The target is a VgrG/Pvc8 family protein from a contractile injection system of Delftia acidovorans, and the sequence used here may be just one domain of it. The binding site is an exposed strand edge, together with the nonpolar side chains and charged residues around it.

Target sequence: MTRRVTIHTPLGEQLHFRELRGQENISQLFSLDVEMLSESESIDPKALLGKNPTIEIETQGGGRRFIDGIVTRFGMQGQDHRHYAYKARLSPW

Starting design, a 92-residue minibinder: NRRFRRLVRRFDRFIRRTFRRYGIRERRILRRFIRAVRRILHRLRRRGQWHHLNLQIDYRDRADGIEFINVFLRHRDLGPLLHVPANLNHDQ

This is the structural model for those sequences.
Amino acid sequence: MTRRVTIHTPLGEQLHFRELRGQENISQLFSLDVEMLSESESIDPKALLGKNPTIEIETQGGGRRFIDGIVTRFGMQGQDHRHYAYKARLSPW
Amino acid sequence: NRRFRRLVRRFDRFIRRTFRRYGIRERRILRRFIRAVRRILHRLRRRGQWHHLNLQIDYRDRADGIEFINVFLRHRDLGPLLHVPANLNHDQ
């Protein structure tokens, strides 16, 4: 059974969720980094910087969880065959 | 003794807050993390080694993978003391 994770951004289907990594250290700040894939090599960072995307995660039993934040960094990370990888750093509210 | 109790409460609150930040509702996993950390803290107290500790929680979710949350406890001088992994898609 495939579990669905979706990121909702102003660019819609141009960005597809690939990975979310969070790290919180008791003596340091919280960081949240999301990796996304796109067919486009030319996504303008201004389309996402300062925006508040939402990551929607399906859970067992059909429920949903949501994680969001403000995009403070956005850029291309590399290319994987037909896809371009982009990374965003989210700041918690 | 009072300082140690304060540390235990601080670590408990940190774990609970992190779970709340990610919206994690699996109470069995939360209790497992809290118990594991407390057990190590009490052992370290008996040895006089409960200072200079770092508690870290890592979360990872991949589109083609499984959702994980991990707690790590490290001591500045002793190194890694605890790693408790949990799979959020298959665990209790």

The binder's first strand pairs with the target backbone from R18 to I26, while its first helix lies across target E24, I26 and F30. All structures and binding effects here are computed, and none has been measured in the lab. Each step makes one replacement in the running best, which is initially the starting design.

Q: Binder R21, in the first helix, forms a salt bridge with target E24 and rests against F30. May I ask whether R21Y is bad news for binding?

A: Yes, the prediction is very bad news, and R21 stays. The variant cannot be placed on the target with confidence, so its contacts are unknown. Losing the charge that pairs with target E24 is a plausible cause.

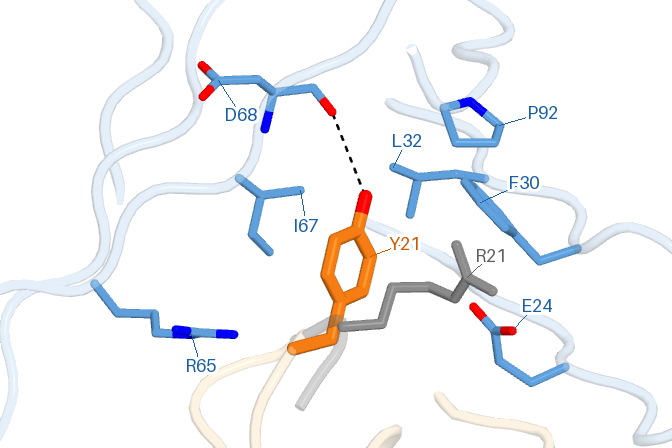
Binder R21Y, with the old side chain in gray, the new one in orange, and target residues including E24 and F30 in blue. Each close-up shows one of several predicted models, with close polar atoms joined by dashes; the text follows the consensus of the predictions, so the two can differ.

Q: On the first strand, binder R60 pairs with target E19 but also lies against the like-charged target R21. Does R60W make the binder less effective?

A: No, it is predicted to be about equally effective, and R60 stays. Tryptophan touches both target residues and hydrogen bonds to E19. Losing an attraction and a repulsion together may roughly cancel out.

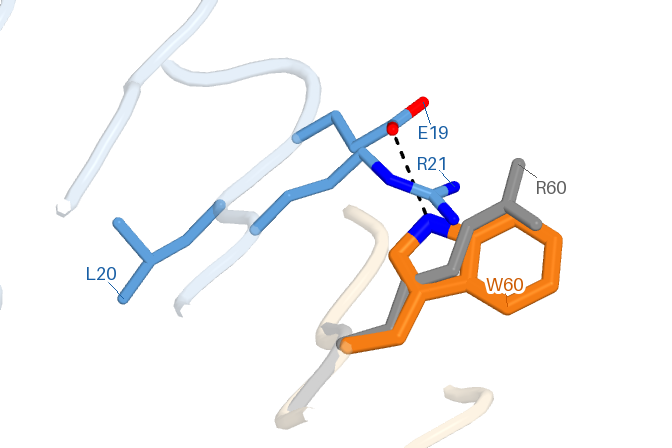
Binder R60W beside target E19, L20 and R21.

Q: Binder Y22, in the first helix, touches target F30 and L32, and its backbone hydrogen bonds to target R65. Should I prioritize Y22W?

A: No, deprioritize it, since predicted binding falls. Tryptophan keeps the F30 and L32 contacts and reaches target L20, E24 and I67. However, binder A63 loses its packing against target F17 and R18, and binder E67 loses its salt bridge to target R3. The larger ring may fit at the expense of other parts of the interface.

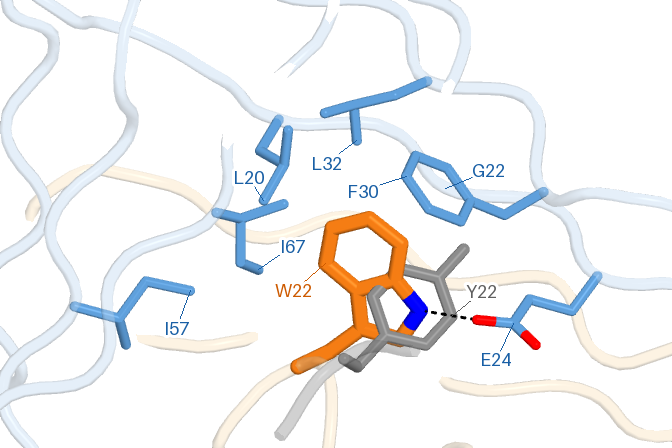
Binder Y22W among target L20, E24, F30, L32 and I67.

Q: Binder L55, on the first strand, lies against target I26 and shares a backbone hydrogen bond with it. Is binding gained or reduced with L55M?

A: Neither, as modeled binding is about unchanged, and L55 stays. Methionine keeps both interactions, probably because it is similarly sized and also nonpolar.

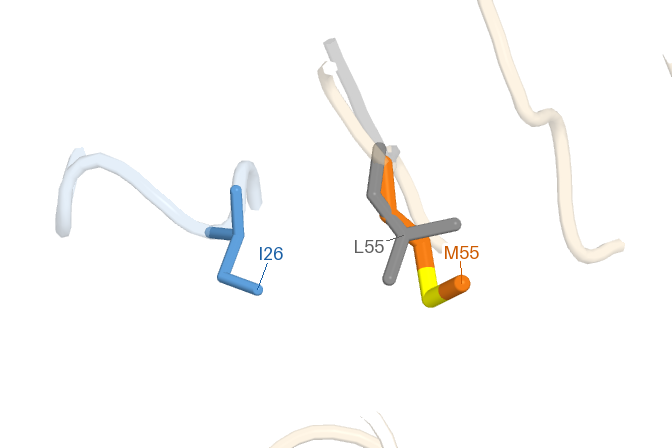
Binder L55M next to target I26.

Q: Binder N89 sits in a loop and touches target R3. Is the N89D variant likely to gain or lose affinity?

A: Likely neither. Predicted affinity holds, and N89 stays. Despite its complementary charge, aspartate only grazes target R3 and Q60, and binder E67 loses its salt bridge to that arginine. Simply putting an opposite charge nearby seems insufficient.

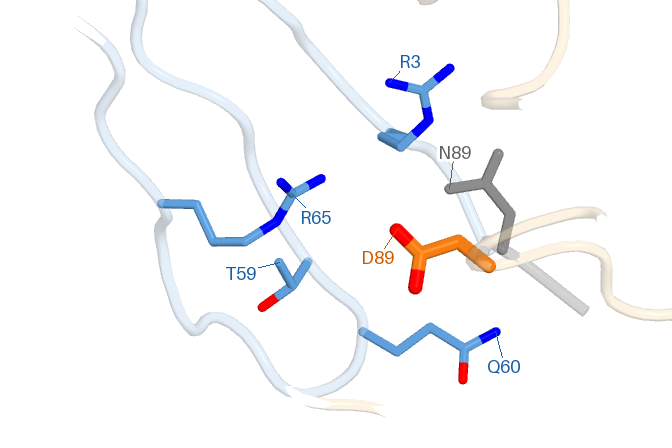
Binder N89D near target R3, T59, Q60 and R65.

Q: Back at binder R60, with its salt bridge to target E19 and its contact with target R21, is R60Q bad news?

A: No, it is predicted to be neither good nor bad, so the running best stands. Glutamine hydrogen bonds to target E19 and still touches target R21. With arginine, tryptophan and glutamine faring alike, this position appears tolerant.

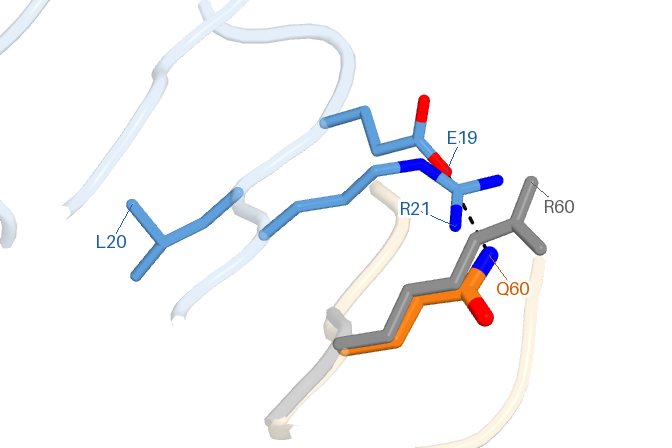
Binder R60Q beside target E19, L20 and R21.

Q: Binder I24, in the loop after the first helix, only brushes target R65. Does I24T render the binder less effective?

A: Yes, it is predicted to be less effective, and I24 stays. No reliable bound arrangement emerges. So faint a contact does not explain the loss, though isoleucine may help support the binder's own fold.

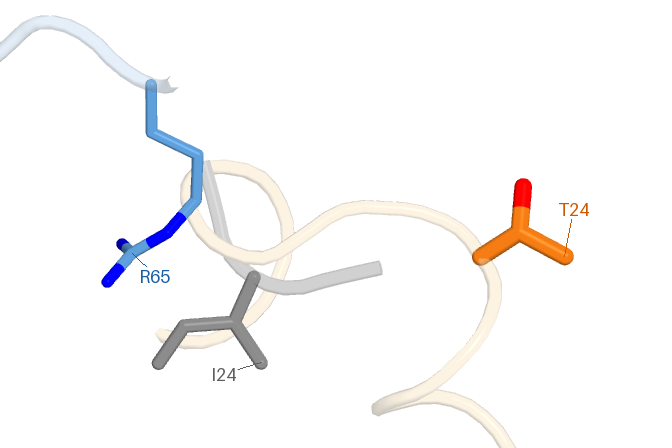
Binder I24T near target R65, with the variant laid onto the earlier design's pose.

Q: Next door, binder G23 also makes only glancing contact with target R65. Should I prioritize G23A?

A: There is no particular reason to, as computed binding is about the same, and G23 stays. Alanine's backbone hydrogen bonds to target R65, while binder Y22 loses touch with target F30. These small shifts may offset each other.

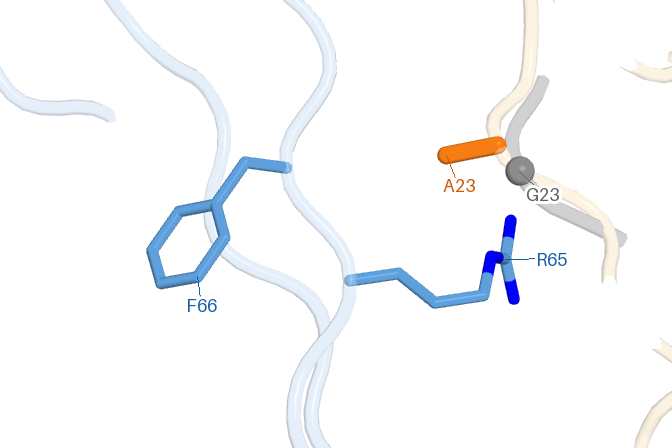
Binder G23A beside target R65 and F66.

Q: Binder T18, in the first helix, hydrogen bonds to target E24. Is binding gained or reduced with T18L?

A: Predicted binding is reduced, so T18 stays. Leucine touches target E24 but offers it no hydrogen bond. A bulkier, nonpolar side chain is probably a poor neighbor for that carboxylate.

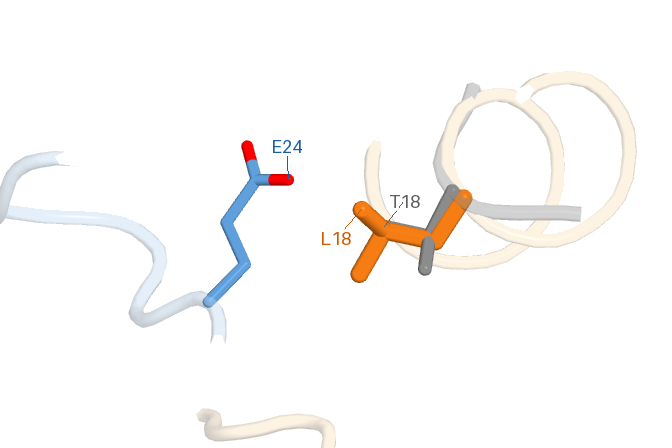
Binder T18L next to target E24.

Q: Binder D61, on the first strand, forms a salt bridge with target R3 and pairs with the backbone of target L20. Is D61I likely to gain or lose affinity?

A: It is predicted to gain affinity, and it becomes the running best. Isoleucine keeps the backbone bond and nestles against target V5, L20 and I57. Covering this nonpolar patch with a residue that favors strands seems to outweigh the lost salt bridge.

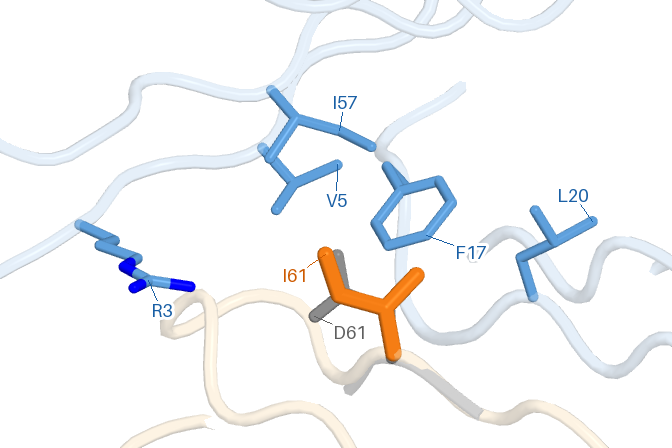
Binder D61I among target R3, V5, L20 and I57.

Q: Binder R25, in the loop after the first helix, has no consistent contact with the target. May I ask whether R25N is bad news?

A: No, the prediction is good news, and R25N joins D61I in the running best. Asparagine touches target Q60, and hydrogen bonds appear from binder R10 to target S27 and from the binder R20 backbone to target R65. Meanwhile, target E24 loses its salt bridge with binder R17 and its hydrogen bond with binder T18, which still touches it. The benefit may come from the helix settling differently.

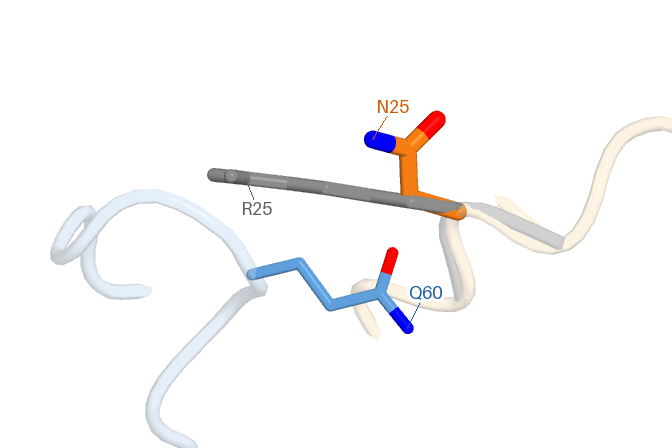
Binder R25N near target Q60, with the old binder laid onto the new pose.

Q: Binder R62, at the end of the first strand, leans against target E19. Does R62V make the binder less effective?

A: Yes, it is predicted to be far less effective, and R62 stays. Valine hardly reaches target E19 or its neighbors, and the binder's helix loses contacts with target E24 and S27. A long, positive side chain probably suits this spot beside a glutamate.

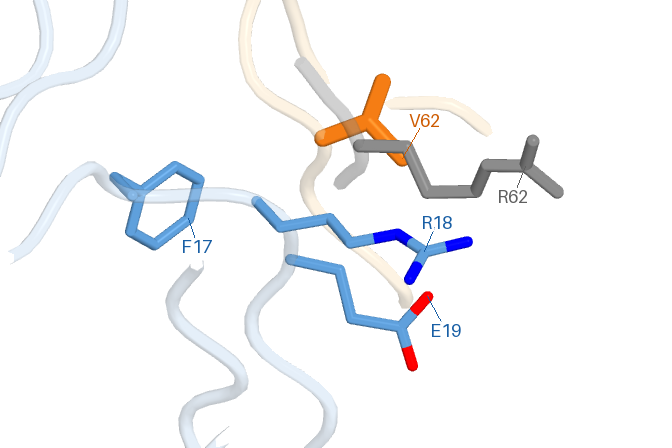
Binder R62V beside target F17, R18 and E19.

Q: In the running best, binder R21 forms a salt bridge with target E24 and also touches target F30 and I67. Should I prioritize R21Y in this setting?

A: No, deprioritize it, since predicted binding falls sharply. Tyrosine contacts target F30, L32, I67 and P92 and hydrogen bonds to the backbone of target D68, but the salt bridge is gone. The same result in two backgrounds suggests that the ring's contacts cannot make up for that charge pair.

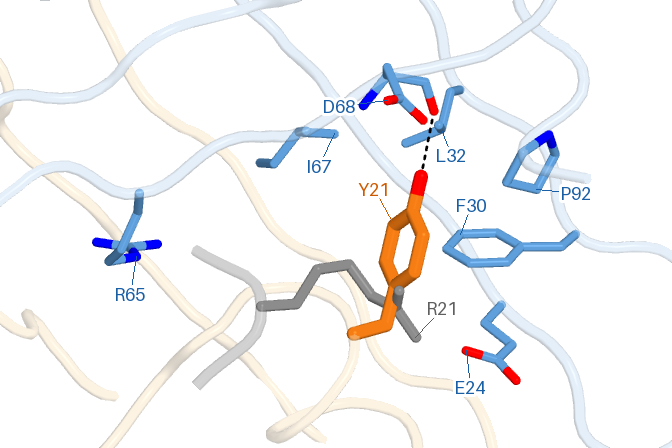
Binder R21Y among target E24, F30, L32, I67, D68 and P92.

Q: Binder G65, on the second strand, just skims target T2. Is binding gained or reduced with G65Q?

A: Modeled binding is greatly reduced, and G65 stays. Glutamine makes only faint contact with target R3, while binder R21 loses its packing against target E24 and F30. The local contacts do not explain so large a drop. Glycine may allow a backbone shape that glutamine cannot easily adopt.

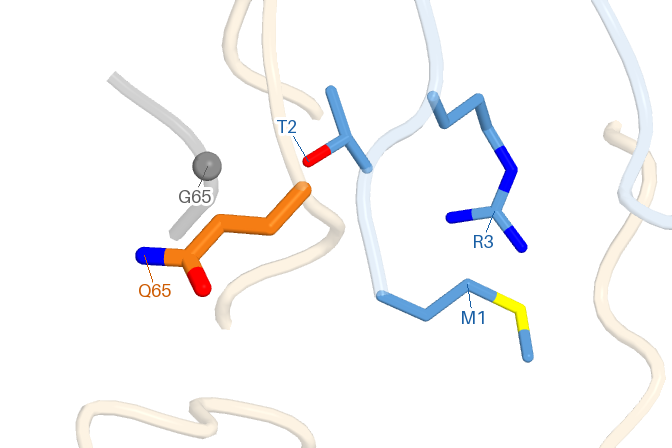
Binder G65Q near target M1, T2 and R3.

Q: Binder Y59, on the first strand, hydrogen bonds to target R3 and pairs with the backbone of target G22. Is Y59V likely to gain or lose affinity?

A: It is expected to gain affinity, and Y59V enters the running best. Valine keeps only the backbone bond, but binder Y22 now reaches target G22 and I57, and binder E26 forms a salt bridge with target R3. The smaller, strand-favoring residue may leave room for Y22 to settle in, although binder I61 loses its packing against target V5 and L20.

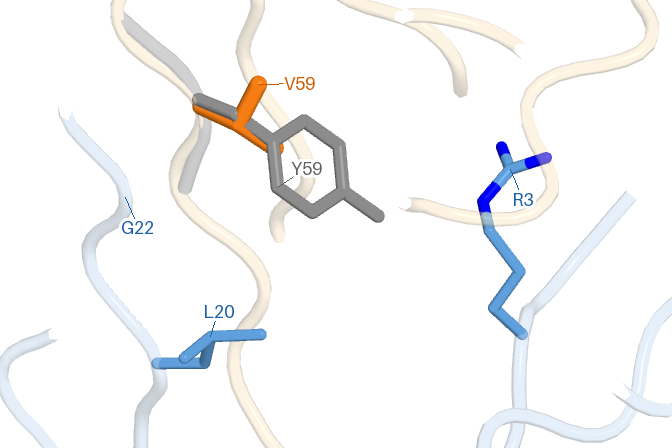
Binder Y59V beside target R3, L20 and G22.

Q: Binder L55 still meets target I26 through both side chain and backbone. May I ask whether L55W is bad news?

A: Yes, it is bad news for predicted binding, and L55 stays. Tryptophan keeps both interactions, so the contacts offer no clear explanation. Since methionine is tolerated in the starting design, the ring's bulk or shape may be the problem.

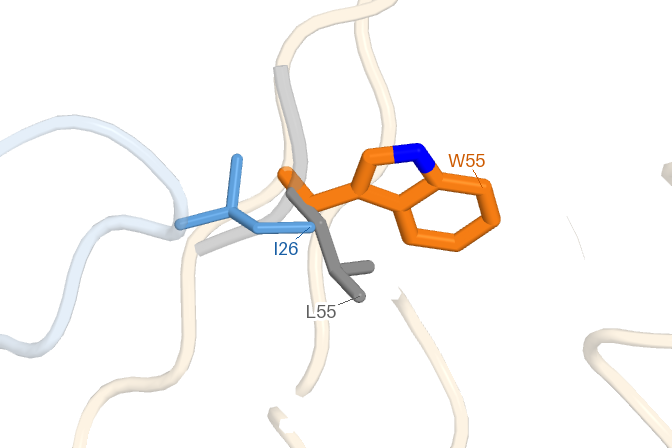
Binder L55W next to target I26.

The best design overall carries D61I, R25N and Y59V. It is predicted to bind far better than the starting design, and its interface is modeled with confidence.

Final sequence: NRRFRRLVRRFDRFIRRTFRRYGINERRILRRFIRAVRRILHRLRRRGQWHHLNLQIDVRIRADGIEFINVFLRHRDLGPLLHVPANLNHDQ

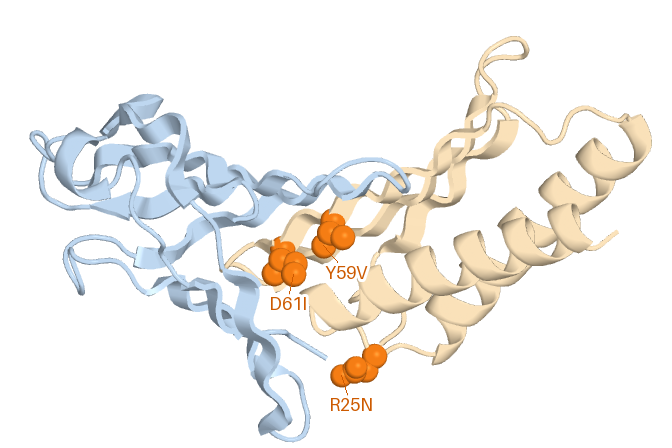
The whole final complex, with the target in pale blue, the binder in pale orange, and the side chains from R25N, Y59V and D61I as orange spheres.

So what does this target want from a binder? The predictions favor a strand that pairs with its exposed edge, with binder positions 55, 57, 59, 61 and 63 bonding to the backbones of target I26, E24, G22, L20 and R18. Along that strand, they favor branched nonpolar side chains at 59 and 61 (valine and isoleucine), a medium-sized nonpolar one at 55, and arginine at 62 facing target E19. Position 60 accepts quite different side chains.

On the helix, binder F11 and F14 cover target I26, though no step tests them. The predictions favor threonine at binder position 18 and arginine at 21, both beside target E24, and tyrosine at 22, which hydrogen bonds to that glutamate while touching target L20, L32, I57 and I67. In the following loop, asparagine is preferred to arginine at 25, and the acidic binder residues E26 and E67 both pair with target R3.

The predictions argue against tryptophan at binder positions 22 and 55, leucine at 18, and giving up the arginines at 21 and 62. They also favor keeping binder I24 and G65, which seem to matter despite making little contact with the target.